A proline at the start of a helix, just past a lysine-rich loop, marks a binding site on the bacterial ribosomal RNA large subunit methyltransferase H. All structures and outcomes described here are model predictions, and none has been checked by experiment.

The target sequence is: MKIRLLSVGKDKGPTAELAKEYAKRIGRFAQLELLELKASDLAREGELLLGQVRGELWAVDPRGVELSSGELAQKLSRTAALTLCIGGDEGLSPRVREEARFSWSLSRLTLPHRLARAVVLEQLYRAFEILRGGPYHK

The starting design, a 69-residue minibinder, is: QNFFSPFMSDPEQAIARVMMRLMEIMERRIAAGIDPLADDEEDEEEEEDGVRIRKDPNNPDIRYITFSQ

The binder's first helix lies across target helices, from P14 to Q123. An acidic binder loop passes the target's K12, and the binder's third strand pairs with the target strand around L34. Every change is made in the binder, starting from the best design so far.

Binder loop residues D39 and D40 both touch target K12, with D40 making a backbone hydrogen bond. Hypothetically, would D39S+D40E make binding worse or better? Neither, by prediction. S39 still touches K12, and E40 keeps the bond while bringing its negative charge near target E17. A backbone bond can plausibly accommodate different side chains.

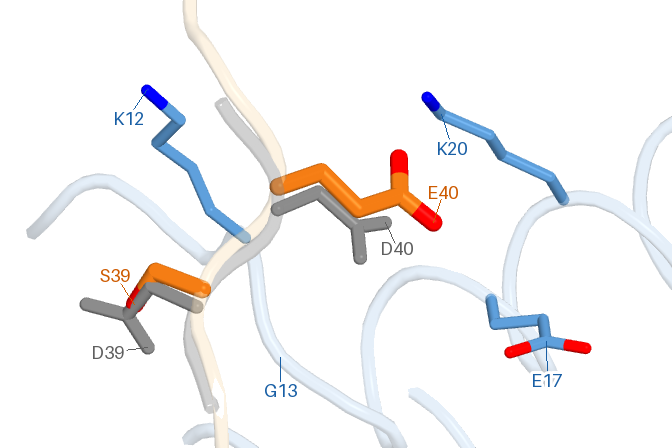
D39S+D40E near target K12, G13, E17 and K20, with old side chains in gray, new ones in orange and target residues in blue. These views use one predicted model apiece and draw its polar contacts as dashes; the text counts only contacts that most of the models share.

The binder's helical V18 meets target A118, V119 and E122, while F67, on its third strand, covers target K20, A23, K24, L32 and L34. Does V18T+F67P reduce predicted affinity? No, it seems steady. T18 keeps A118 and V119, and P67 touches A23, G27 and L32. Binder R21 gains a hydrogen bond to target Y22, which may help offset the lost aromatic ring.

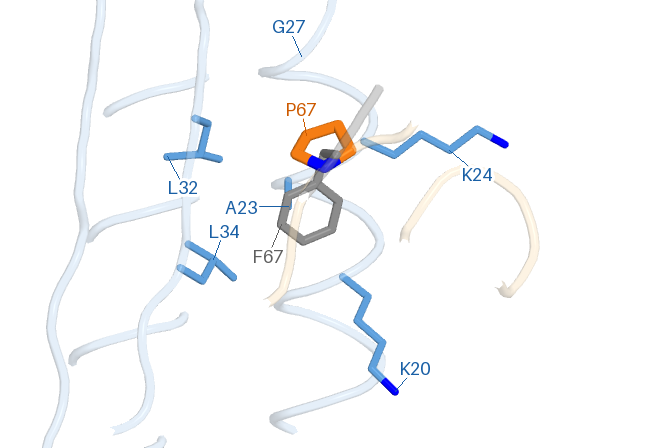
F67P beside target K20, A23, K24, G27, L32 and L34.

Binder L22 sits in the helix against target P14, T15 and L18, and F67 covers the patch around target A23. Would L22Q+F67K be preferred over the best design so far? No, the existing design is predicted to bind better. Q22 loses L18, and K67 leaves the patch, touching G27 and bonding to the L32 backbone. Polar side chains probably suit these greasy surfaces poorly, though either change could be responsible.

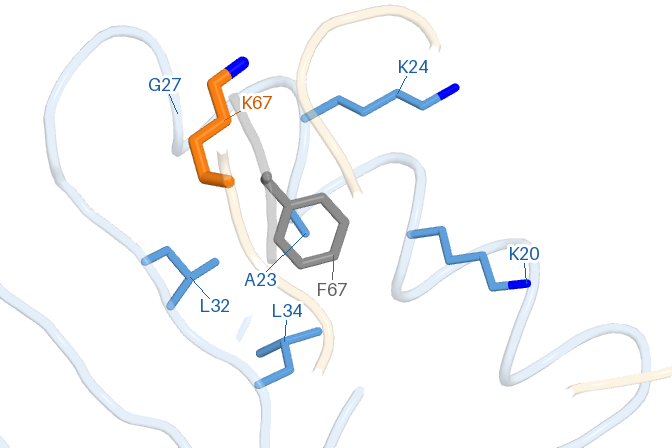
F67K with target K20, A23, K24, G27, L32 and L34.

In the binder's helix, R17 forms a salt bridge with target E122 but lies near the positive R126. Hypothetically, would R17T+F67I, which also replaces the ring by target A23, weaken or strengthen binding? The prediction is neither. T17 still touches E122, and I67 retains A23 and K24. Losing an attraction and a repulsion together may roughly cancel.

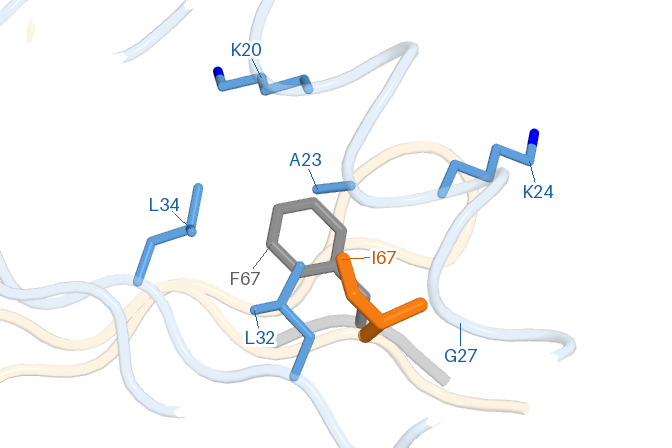
F67I among target K20, A23, K24, G27, L32 and L34.

Binder loop residue A38 only grazes target K12, G13 and P14, whereas F67 has broad contact around target A23. Does A38S+F67L lower the modelled affinity? No, it appears unchanged. S38 brushes G13, and L67 holds A23 and K24, as isoleucine does. A smaller hydrophobic side chain seems sufficient here.

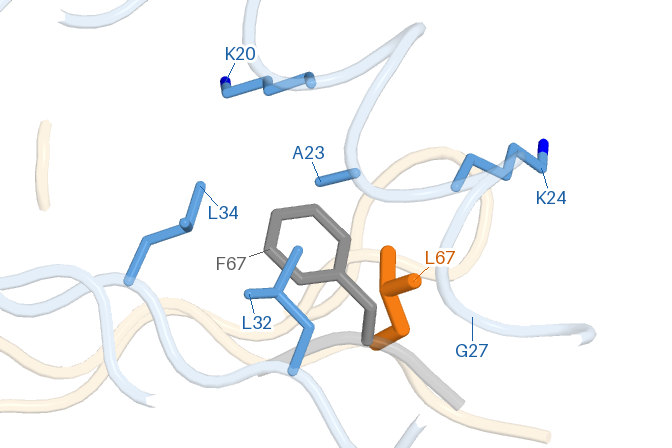
F67L next to target K20, A23, K24, G27, L32 and L34.

The binder's loop residue E42 makes a salt bridge with target K12, and its strand residue I65 touches target E36 and bonds to the L34 backbone. Would E42D+I65L be the preferred candidate? No, neither design is predicted to bind better. D42 has no lasting target contact, while L65 keeps the backbone bond and reaches K20 and L34. That packing may compensate for the lost salt bridge.

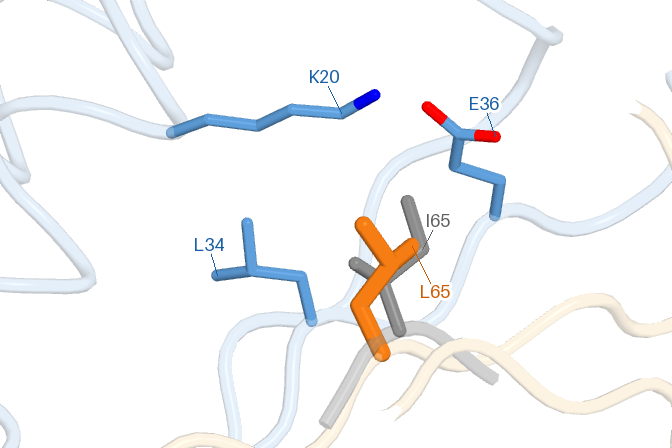
I65L near target K20, L34 and E36.

Binder D40 rests against target K12 and bonds to its backbone, while R54, on the second strand, makes no consistent target contact. Hypothetically, would D40I+R54F make binding worse or better? Better, by prediction, and this candidate becomes the best design so far. I40 keeps the same contacts, and F54 stays off the target, so the contacts do not explain the gain. Removing a negative charge near target E17 may help, as might a change within the binder's own fold.

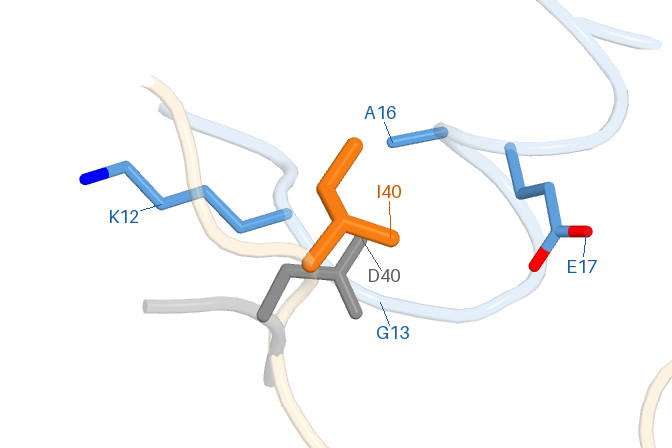
D40I alongside target K12, G13, A16 and E17.

Binder A38 skims target K12, G13 and P14, and E42 in the same loop now has no stable target partner. Does A38F+E42R reduce predicted affinity? Yes, it seems to fall. Neither new side chain settles on the target, and binder I40 loses its backbone bond to K12. A bulky ring might displace the loop, and arginine may be unwelcome near the target's lysines.

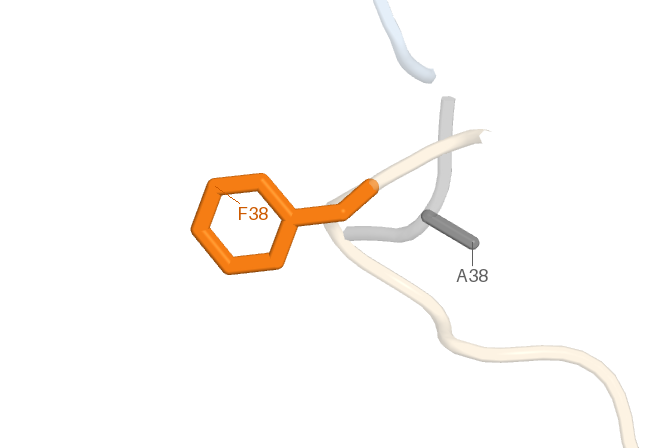
A38F, with no target residue close enough to be drawn.

P11, in the binder's helix, lightly brushes target L67 and L106, and I62, on its third strand, meets target L35, L48 and Q52. Would P11I+I62M be favored for engaging the target? No, the two designs come out about even in prediction. I11 gains L106 and Q123, and M62 trades L48 for L37, but binder R17 loses its salt bridge to target E122. The gains and losses may balance.

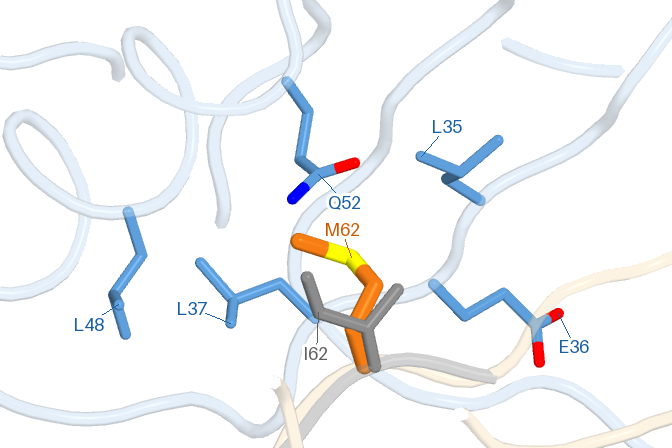
I62M with target L35, E36, L37, L48 and Q52.

Binder P11 has only glancing contact with target L67 and L106, as does S68, in the closing loop, with target G27 and A30. Hypothetically, would P11N+S68P hurt or help binding? It is predicted to help, and both changes are carried forward. N11 rests on L106, while P68 just grazes G27. Binder D49 gains a salt bridge to target K24, and binder Q69 reaches target Q31. Isoleucine at 11 also reaches L106 without a gain, so that contact alone is an unlikely explanation. Proline may steady the binder's tail.

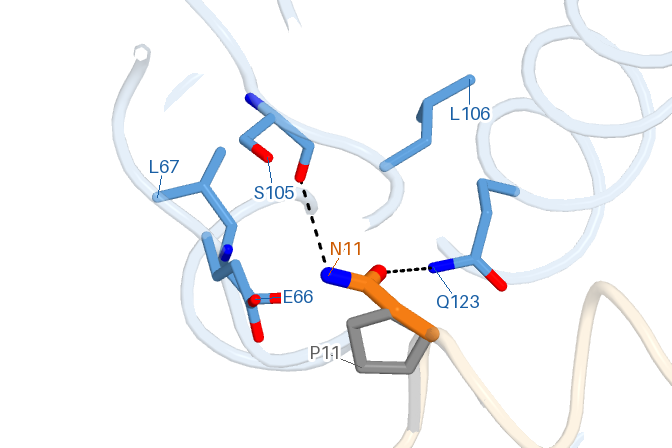
P11N near target E66, L67, S105, L106 and Q123.

The binder's E42 now forms a salt bridge with target K20, and I65 lies against target L34 and bonds to its backbone. Does E42I+I65V reduce the expected affinity? Yes, it seems to drop sharply. I42 finds no lasting partner, and V65 keeps the backbone bond but loses the packing against L34. Both losses could matter, although the earlier candidate with D42 and L65 holds level without a salt bridge at 42.

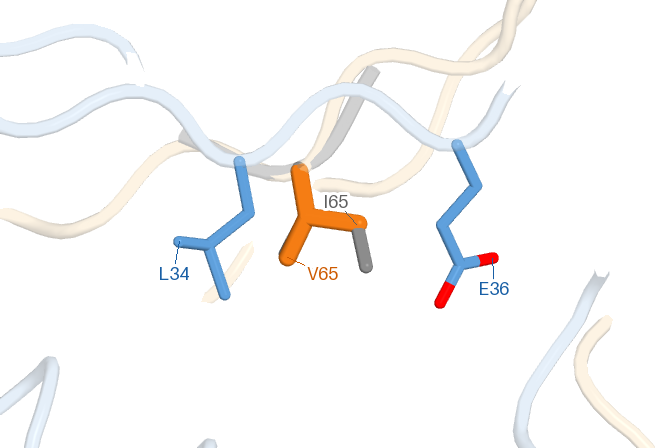
I65V beside target L34 and E36.

Binder I15 reaches from the helix to target L111 and V119, and loop residue N59 is at the fringe of target Q52. Would I15V+N59Q be preferred over the best design so far? No, neither has a predicted edge. The shorter V15 keeps V119 but loses L111, and Q59 only brushes L48 and Q52. This hydrophobic position seems to tolerate a little trimming.

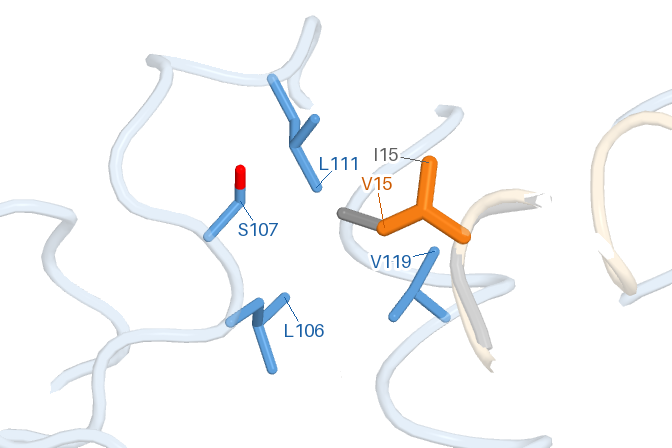
I15V among target L106, S107, L111 and V119.

Binder E42 pairs with target K20, while E48, on the first strand, has no regular target contact. Hypothetically, would E42D+E48I make binding worse or better? Better, in the prediction, making this the best design so far. D42 forms a salt bridge with target K12, and I48 stays off the target. Binder D39 gains a hydrogen bond to target G13 and a salt bridge to R114, though it also nears the negative D11. The loop seems better seated, but E42D brings no gain in its earlier pairing, so E48I or the intervening changes may contribute.

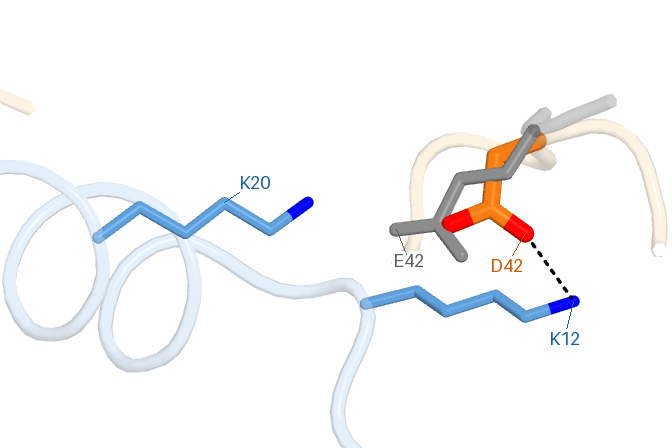
E42D near target K12 and K20.

The binder's helical I25 contacts target P14, E17 and L18, and its strand residue Y64 touches target L35 and hydrogen-bonds to Q52. Does I25V+Y64I reduce computed affinity? No, it seems to hold. V25 keeps the same partners, while I64 loses the bond and barely reaches the target strand. The tyrosine's contacts appear dispensable.

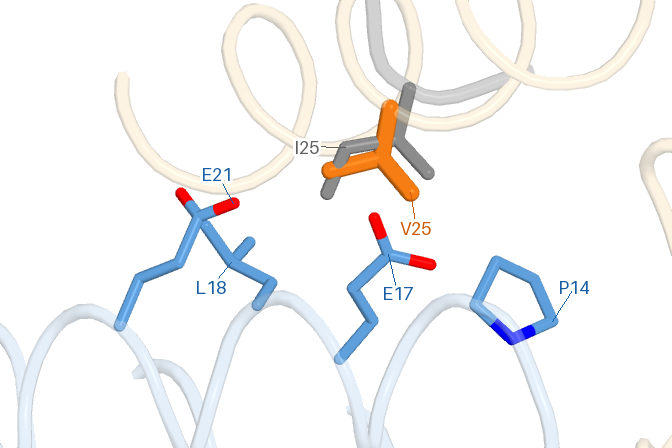
I25V with target P14, E17, L18 and E21.

Binder R21, in the helix, touches target L18 and forms a salt bridge with E21, close to the positive R25. Binder F67 covers target K20, A23, K24 and L34. Would R21H+F67P be the favored candidate? No, the best design so far is predicted to bind far better. H21 hydrogen-bonds to Y22 but gives up the salt bridge, and P67 has no lasting target contact. Binder V18 and L22 also lose target L18. Because F67P is tolerated earlier, the cause may be R21H, or proline fitting poorly now that P68 follows it.

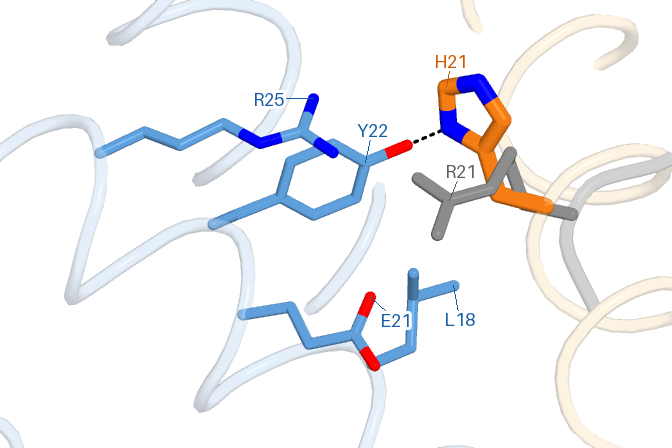
R21H beside target L18, E21, Y22 and R25.

Binder loop residue E41 makes a salt bridge with target K12. On the third strand, binder R63 touches target K10, lies near K12 and K20, and holds E36 by both a salt bridge and a backbone bond. Hypothetically, would E41D+R63L weaken or strengthen binding? It is predicted to weaken it greatly. D41 loses K12, and L63 stays bonded to the E36 backbone but cannot pair with its charge. Binder D39 also loses target G13 and R114. The changes probably unravel a shared network of polar contacts, though their separate effects are unknown.

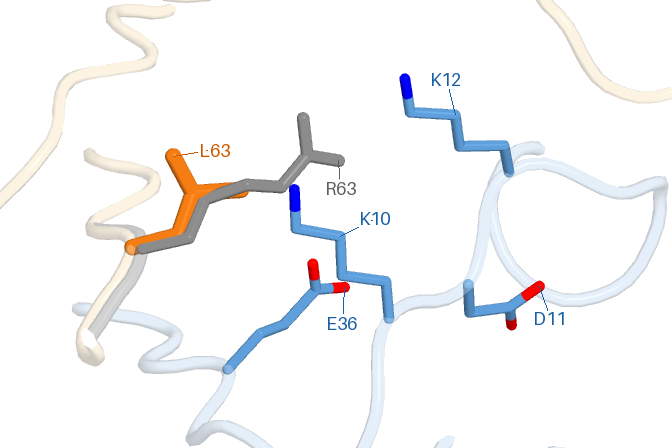
R63L near target K10, D11, K12 and E36.

Binder I25 lies on target P14, E17 and L18, and Y64 meets target L35 and Q52. Does I25K+Y64H lower predicted affinity? No, it stays about level. K25 gives up P14 but forms salt bridges with E17 and E21, while H64 keeps L35 and hydrogen-bonds to E33. Charge pairing can apparently replace some hydrophobic contact beside these glutamates.

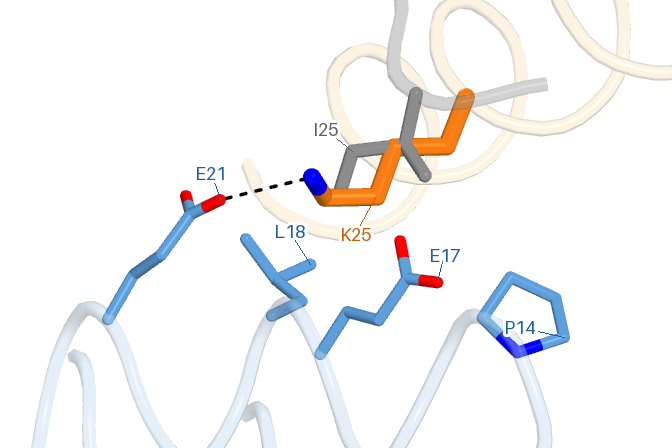
I25K among target P14, E17, L18 and E21.

The best design overall carries P11N+D40I+E42D+E48I+R54F+S68P and is predicted to bind far better than the starting design, with a confidently modelled interface.

Its sequence is: QNFFSPFMSDNEQAIARVMMRLMEIMERRIAAGIDPLADIEDDEEEEIDGVRIFKDPNNPDIRYITFPQ

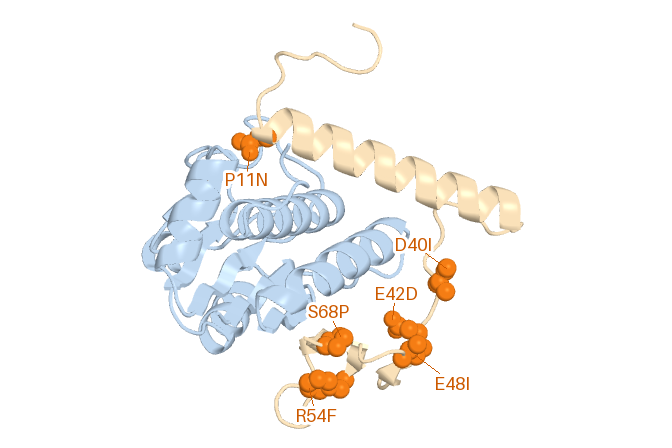
The whole final complex, with the target in pale blue, the binder in pale orange and the side chains that differ from the start as orange spheres.

The predictions favor a binder helix with hydrophobic side chains at 15 and 22, facing target V119 and the P14 to L18 surface. They favor arginine at binder 21 opposite target E21, while 25 accepts either a hydrophobic residue or lysine. In the binder loop, they favor acids at 39, 41 and 42 around target K12 and R114, with isoleucine at 40 keeping the backbone bond. Along the third strand, they favor arginine at 63 for target E36, isoleucine or leucine at 65 for L34, and a hydrophobic side chain at 67 for A23 and K24, with 64 more forgiving. N11, P68 and the noncontacting I48 and F54 belong to the favored design, though none is tested alone.

Because changes come in pairs, the cautions do too. The predictions disfavor polar residues at both 22 and 67, a bulky 38 with a positive 42, a hydrophobic 42 with a shortened 65, histidine at 21 with proline at 67, and losing the salt bridges at 41 and 63 together.